Side-chain replacements in a minibinder against an oxidoreductase

The binder covers a mostly helical surface of its target, an oxidoreductase, where aromatic and aliphatic side chains lie among histidines, arginines and short loops. It is a 63-residue minibinder that meets this surface with two helices, the loop between them and a long C-terminal loop. All structures and effects on binding here are computed predictions, not measurements.

Target sequence, possibly one domain of the protein: MASTIYDAVGGLPALVRLAHAWHERSLSDPVVAHAFSHGYHPDHTRRLAAYWAEALGGPALYTASVTTESHVVRLHSGNGEHREMDERAVACFESALDDVGLDAEPDLREALVRYFTWATAYMATYHGSADEVPDGLTVPKWSWDGLVGGTDSRPGRPQPQ

Starting binder: MESERERRKRELIVMILARAERGLEIFPDGEDAEFARTTAITDIRLVLQGKDPDGKDFSNAEF

Predicted complex (target, then binder):
Amino acid sequence: MASTIYDAVGGLPALVRLAHAWHERSLSDPVVAHAFSHGYHPDHTRRLAAYWAEALGGPALYTASVTTESHVVRLHSGNGEHREMDERAVACFESALDDVGLDAEPDLREALVRYFTWATAYMATYHGSADEVPDGLTVPKWSWDGLVGGTDSRPGRPQPQ
Amino acid sequence: MESERERRKRELIVMILARAERGLEIFPDGEDAEFARTTAITDIRLVLQGKDPDGKDFSNAEF
């Protein structure tokens, strides 16, 4: 088993393919597609892949070149609870994993589902108000053993560096 | 009047260029450098079209 999920999945090129597959599945689900009702950034899938790379043990490409974790959390905040959309987004992700052939890699598939499920709930932490999101957040790091350095996965707590 | 909108465009472009320069210092070649350059080019074009690449114009599911 590779030391990081990032290496095991095949690095940034594989994550780009996965992000494209998830995006296609998301646009086909009538509830999840609402998350893109204002449109989507033309590099959305590449930006998402860079975020996953940083979270899954790869290079810190997202925060070097795109934006901060605090900003990402704020973009996902203040929209109220949307539990059905989140559940469907996870289901779309499971389908996307199969679309890119990860059903042949069941341990890796399970690790990715665990990460995405956790990340979806994490992004919903400040559903009441974006103003509550602290500055200075770092991208949470996820390993084969789950959240790195965390016995407490509550958002807003700086990760150990 | 020169609007807050035009001032914000200039501020966003300066920020995007600063990010790209830092990204290229960390990742000077390969696919990571190409990501930094492509990101900056795309985002500057969006700003010139009146969009905020980091704003809510691109929905809650954006990263």
């Amino acid at each position: 088993m590779a030391s990081t999920i990032y290496d095991a999945v095949g690095g940034l090129p594989a994550l780009v393919r996965l992000a494209h597959a998830w995006h296609e599945r998301s646009l086909s689900d009538p509830v999840v597609a609402h998350a893109f009702s204002h449109g989507y950034h033309p590099d959305h899938t590449r930006r998402l892949a860079a975020y996953w790379a940083e979270a899954l043990g790869g290079p810190a490409l997202y925060t070097a070149s795109v934006t901060t974790e605090s900003h990402v959390v704020r973009l996902h905040s203040g929209n109220g609870e949307h539990r059905e959309m989140d559940e469907r987004a996870v289901a779309c992700f499971e389908s996307a994993l199969d679309d890119v052939g990860l059903d042949a890699e069941p341990d890796l598939r399970e690790a990715l589902v665990r990460y995405f499920t956790w990340a979806t709930a994490y992004m919903a932490t400040y559903h009441g108000s974006a103003d509550e999101v602290p500055d200075g957040l770092t991208v949470p790091k996820w390993s084969w053993d789950g959240l790195v350095g965390g016995t407490d996965s509550r958002p807003g707590r700086p990760q150990p560096q | 009047m020169e609007s807050e909108r035009e001032r914000r465009k200039r501020e966003l472009i300066v920020m995007i260029l600063a990010r790209a320069e830092r990204g290229l210092e960390i990742f000077p070649d390969g696919e990571d450098a190409e990501f930094a350059r492509t990101t900056a080019i795309t985002d500057i074009r969006l700003v010139l079209q009146g969009k905020d690449p980091d704003g809510k114009d691109f929905s809650n599911a954006e990263f």

Each step makes one or two replacements in the running best, which is initially the starting binder.

1. Grafting A61L onto the starting binder leaves its predicted grip about the same. In the C-terminal loop, Ala61 rests against target Phe36, and leucine reaches target Trp22 and Ala35 as well. The binder's Asp43 loses its salt bridge to target Arg47, however, which may offset the added hydrophobic contact. Alanine stays.

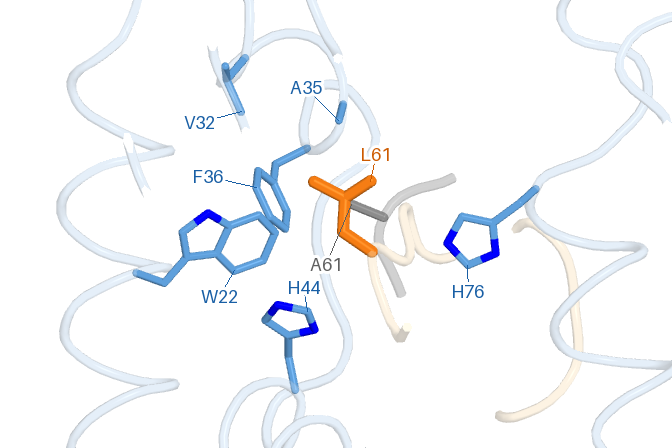
A61L near target Trp22, Ala35 and Phe36, with the old side chain gray, the new one orange and target residues blue. Only one of the repeated predictions is pictured each time, with dashes for its possible hydrogen bonds; the discussion ignores those that don't recur across predictions.

2. If the binder is edited by L46I, it is expected to bind about as strongly. Both isomers lie against target His41 and Pro42 from the second helix, so the position of the branch seems to matter little. Leucine is retained.

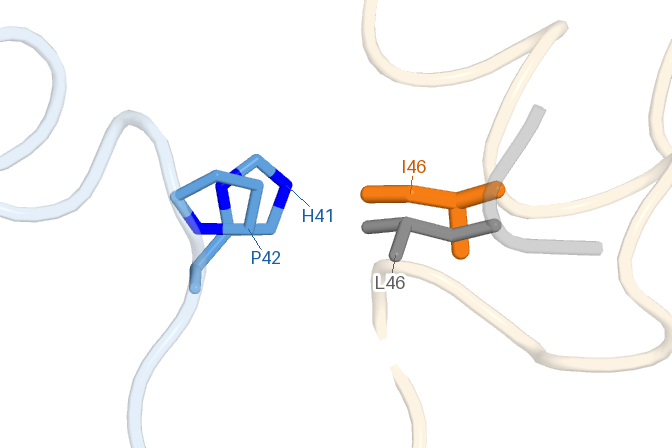
L46I beside target His41 and Pro42.

3. If M15E goes ahead, the running best is roughly matched in predicted binding. Neither methionine nor glutamate at this first-helix position keeps a steady contact with the target, which probably explains why the new charge is tolerated. The replacement is not kept.

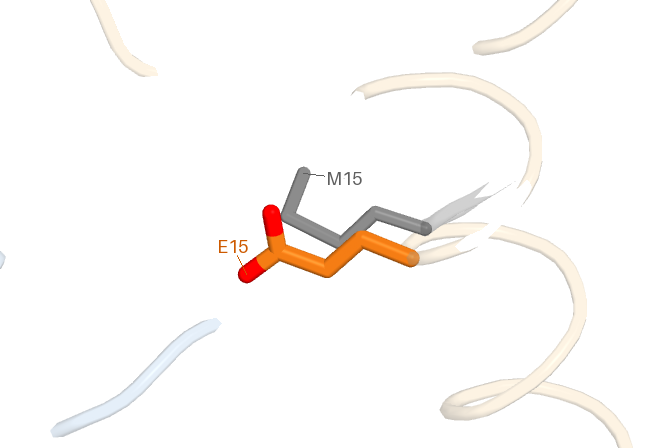
M15E, with no target residue near enough to draw.

4. The binder is altered by D54Y and E62S, and its modelled grip tightens. In the C-terminal loop, Tyr54 gives up the aspartate's salt bridge to target Arg47, keeps the backbone hydrogen bond and packing with target His71, and reaches target Thr67. Glu62 lay against target Tyr40 and His44, whereas serine only grazes target His44, Leu75 and His76. Added aromatic surface or a lower cost of burying charge could be responsible, but neither replacement is tested alone. Both are carried forward.

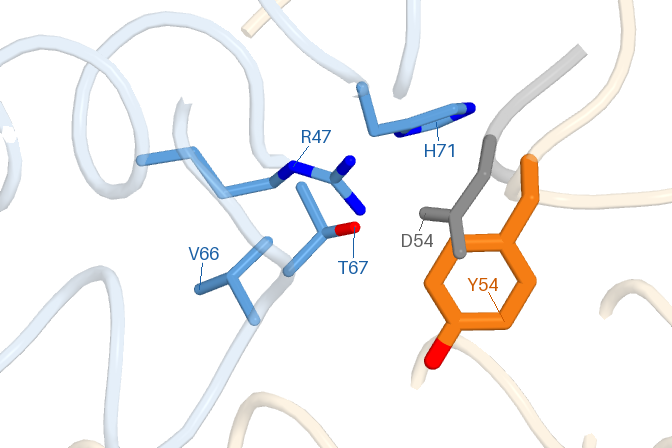
D54Y among target Arg47, Thr67 and His71.

5. Here D32P and F35V are examined, and predicted binding is hardly affected. In the second helix, proline preserves the aspartate's contact with target Leu61. Phe35 spans target Arg46, Arg47, Ala50, Leu61, Ser65 and Val66, of which the small valine retains only Arg46. New contacts from the binder's Arg19 and Thr42 may compensate. The running best stands.

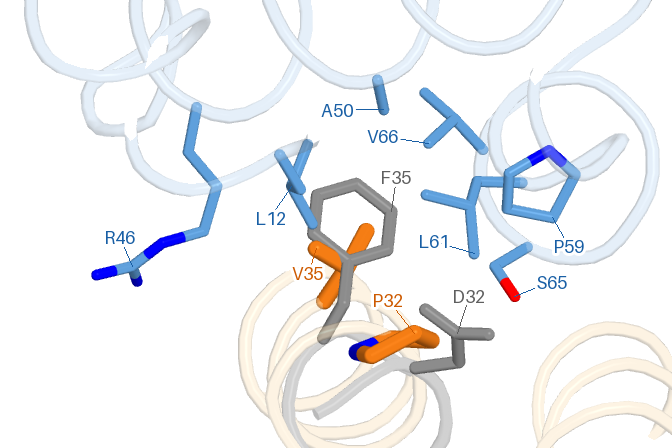
D32P and F35V with target Arg46, Ala50, Leu61 and Val66.

6. Grafting G23A onto the running best greatly improves its predicted grip. Gly23, in the first helix, scarcely reaches target Ala64 and Ser65, while alanine settles against Ala64. The methyl group plausibly fills a small gap, and alanine also favors a helix more than glycine does. This variant becomes the running best.

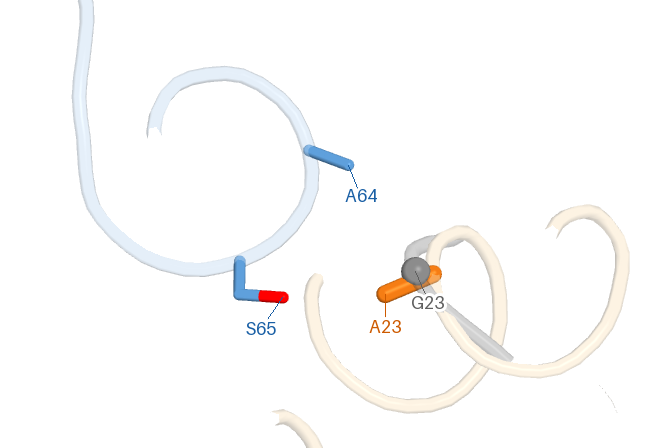
G23A facing target Ala64 and Ser65.

7. Edited by D57V, the binder is predicted to hold the target about as well as before. The loop aspartate only brushes target His38, and valine is similarly peripheral to target His38 and Gly39, apparently burying too little to matter. Aspartate stays.

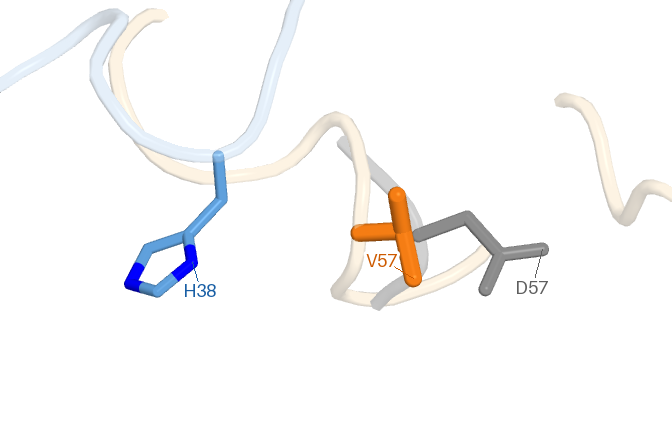
D57V near target His38.

8. If P53E goes ahead, the running best remains by far the better predicted binder. Pro53, in the C-terminal loop, lightly touches target His41 and Arg47. Glu53 forms backbone hydrogen bonds to both, but the pose shifts: binder Tyr54 loses its hydrogen bond to target His71, and binder Phe58 leaves target Tyr40 and His41. Proline's rigid ring may hold the loop in a shape that serves its neighbors, and it is retained.

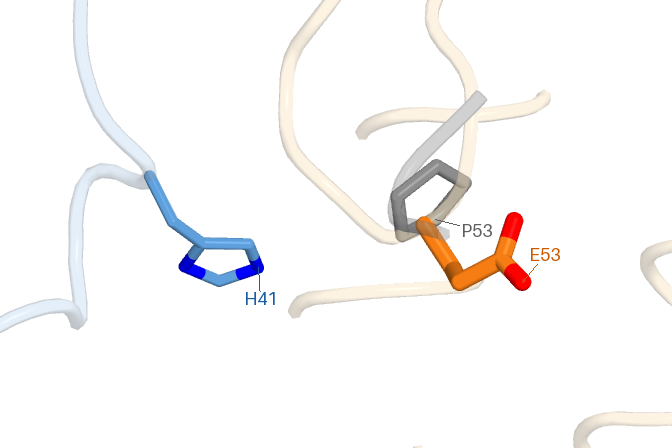
P53E beside target His41.

9. The binder is altered by I26L and D57G, and its computed grip stays much as it was. First-helix position 26 skims target Ala64, and loop position 57 skims target His38, both before and after. Such marginal contacts seem to offer little to gain or lose. Neither replacement is adopted.

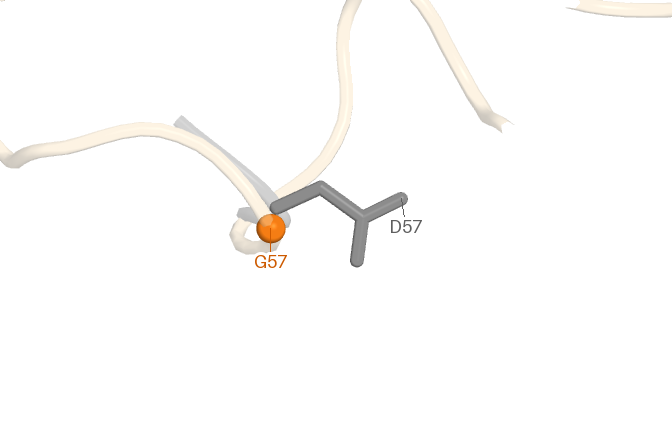
D57G, with no target residue within drawing range.

10. Here A36G is examined, and predicted binding is enhanced. Alanine and glycine alike make only glancing contact with target Ser65 from the second helix, so the local contacts do not explain the result. Binder Phe27 does gain contact with target Ala64, suggesting that removing the methyl group allows a closer fit nearby. Gly36 joins the running best.

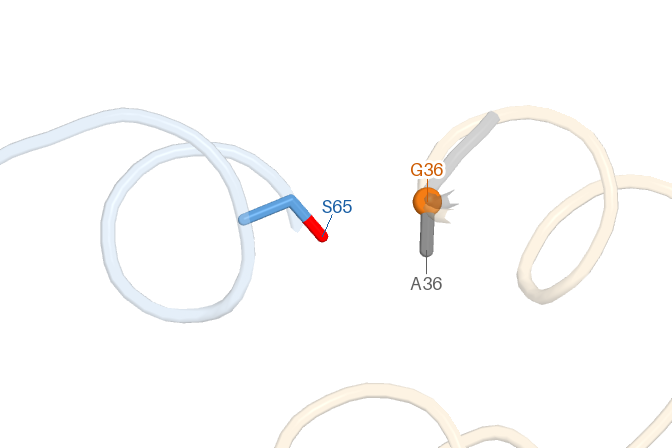
A36G next to target Ser65.

11. Grafting A23H onto the running best loosens its modelled grip. Where alanine meets only target Ala64, histidine also touches target Leu61 and hydrogen-bonds to target Ser65. Yet binder Arg19 loses its packing against target Ala64 and Val66, and binder Phe27 also parts from that alanine. The ring probably props the surfaces apart, gaining contacts at its neighbors' expense. Ala23 stays.

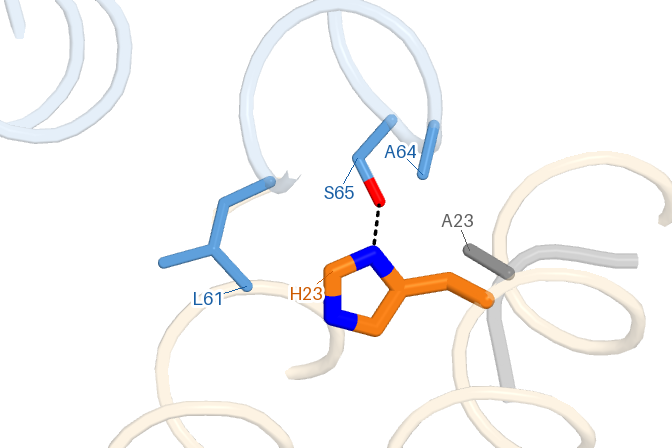
A23H with target Leu61, Ala64 and Ser65.

12. If the binder is edited by D32N and F63Y, it is expected to bind about as strongly. Asn32 still meets target Leu61. The terminal Phe63 nestles among target Leu48, Tyr51, Tyr62, Val72, His76 and Met123, and tyrosine keeps these partners. It also keeps the backbone hydrogen bond to target Arg47, though not the packing there. The pocket appears to accept a hydroxyl without rewarding it, and the pair is set aside.

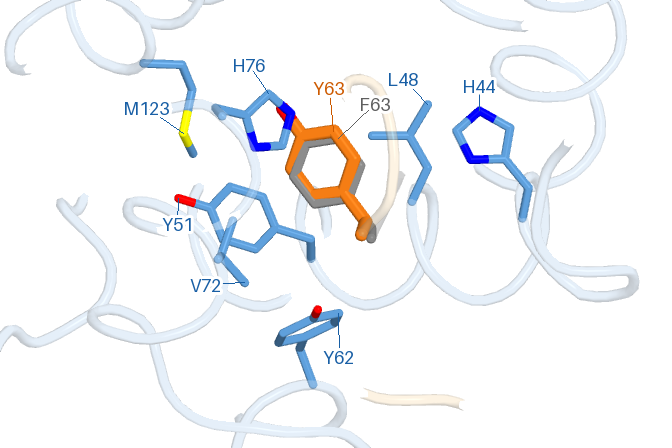
F63Y surrounded by target Leu48, Tyr51, Tyr62, Val72, His76 and Met123.

13. If F58H goes ahead, the result is about level with the running best in predicted binding. The loop's Phe58 covers target Tyr40, His41 and Pro42, while the more polar histidine keeps His41 and adds a backbone hydrogen bond to target Arg47. Along the binder loop, Pro53 and Lys56 gain contacts as Asn60 and Phe63 lose some, perhaps an even trade. Phenylalanine remains.

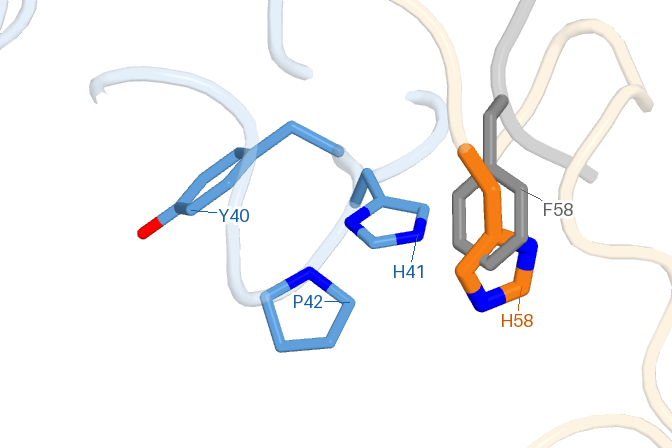
F58H alongside target Tyr40, His41 and Pro42.

14. The binder is altered by D32Q, and its predicted grip is essentially unchanged. Glutamine leans on target Leu61 just as aspartate, asparagine and proline do, so this contact seems not to need a negative charge. The replacement is dropped.

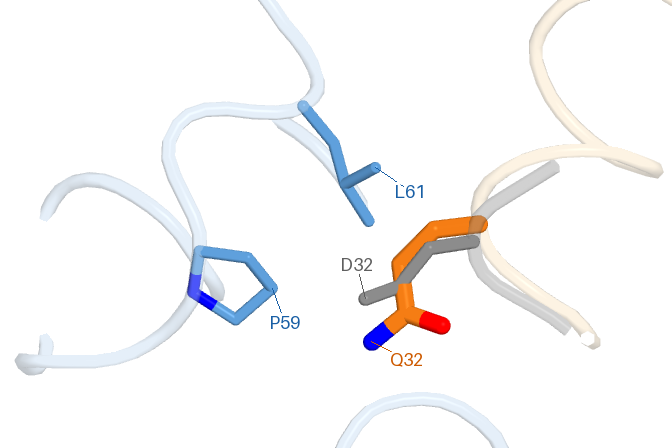
D32Q near target Pro59 and Leu61.

15. Here F35L and G55N are examined, and computed binding is diminished. Leu35 retains target Arg46 and Ser65 but gives up the ring's contacts with target Arg47, Ala50, Leu61 and Val66. In the loop, Asn55 grazes target Leu75, where glycine had no lasting partner. Blaming the lost ring is tempting, but Val35 is tolerated alongside Pro32 in step 5, so the cost could also come from restricting the loop at position 55. Neither replacement is carried forward.

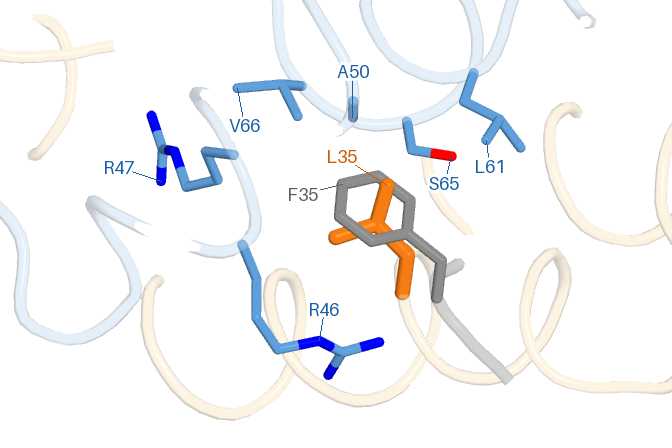
F35L against target Arg46, Arg47, Ala50, Leu61, Ser65 and Val66.

16. Grafting N60Y and A61L onto the running best leaves its predicted grip about where it was. Loop position 60 trades a hydrogen bond to target Asn79 for packing and a backbone hydrogen bond with target His76. Leu61 adds target Trp22 to the alanine's partners, target Ala35 and Phe36, and makes its own backbone hydrogen bond to that histidine. As in step 1, broader contact brings no clear benefit, and the running best is unchanged.

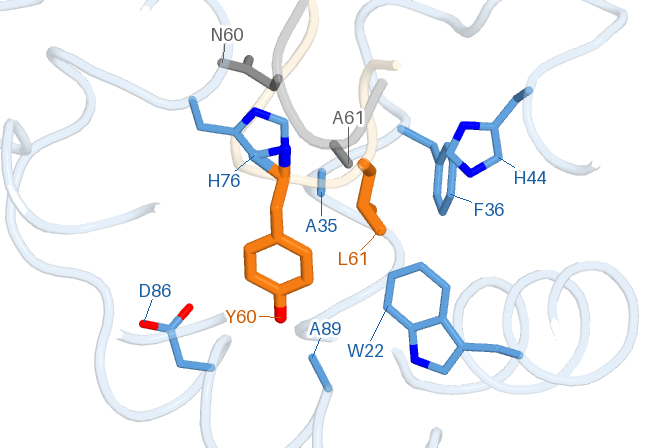
N60Y and A61L, with the old binder laid onto the new pose, near target Trp22, Ala35, Phe36 and His76.

The best design overall is the variant from step 10. It carries G23A, A36G, D54Y and E62S, ranks far above the start in predicted binding, and has a confidently modelled interface.

Final binder: MESERERRKRELIVMILARAERALEIFPDGEDAEFGRTTAITDIRLVLQGKDPYGKDFSNASF

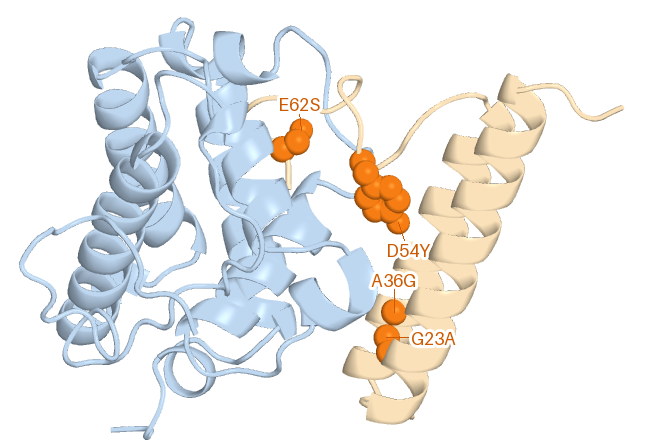
The final complex, with the target pale blue, the binder pale orange and the side chains that differ from the start as orange spheres.

For this target, the predictions favor small residues where the binder's helices pass target Ala64 and Ser65. Alanine does better than either glycine or histidine at position 23, and glycine does better than alanine at 36. Around them, binder Arg19 hydrogen-bonds to the backbone of target Val66, binder Phe27 covers target Pro59 to Leu61, and binder Phe35 makes broad contact, although its ring is not always required. The binder's polar Thr42 and Asp43 pair with target Asp43 and Arg47 respectively. Like binder Arg19 and Phe27, they are never replaced, so their value is inferred from contacts alone.

In the binder's C-terminal loop, the predictions favor proline at 53 and the combination of Tyr54 and Ser62, with either phenylalanine or tyrosine at 63 filling the largely hydrophobic pocket. Binder positions 15, 26, 32, 46, 57, 58, 60 and 61 tolerate the alternatives tried without clear gain. The changes the predictions advise against are a bulky side chain at 23, glutamate in place of Pro53, and F35L together with G55N. Each of these costs contacts elsewhere in the interface, so a replacement is best judged by what its neighbors keep as well as by what it touches.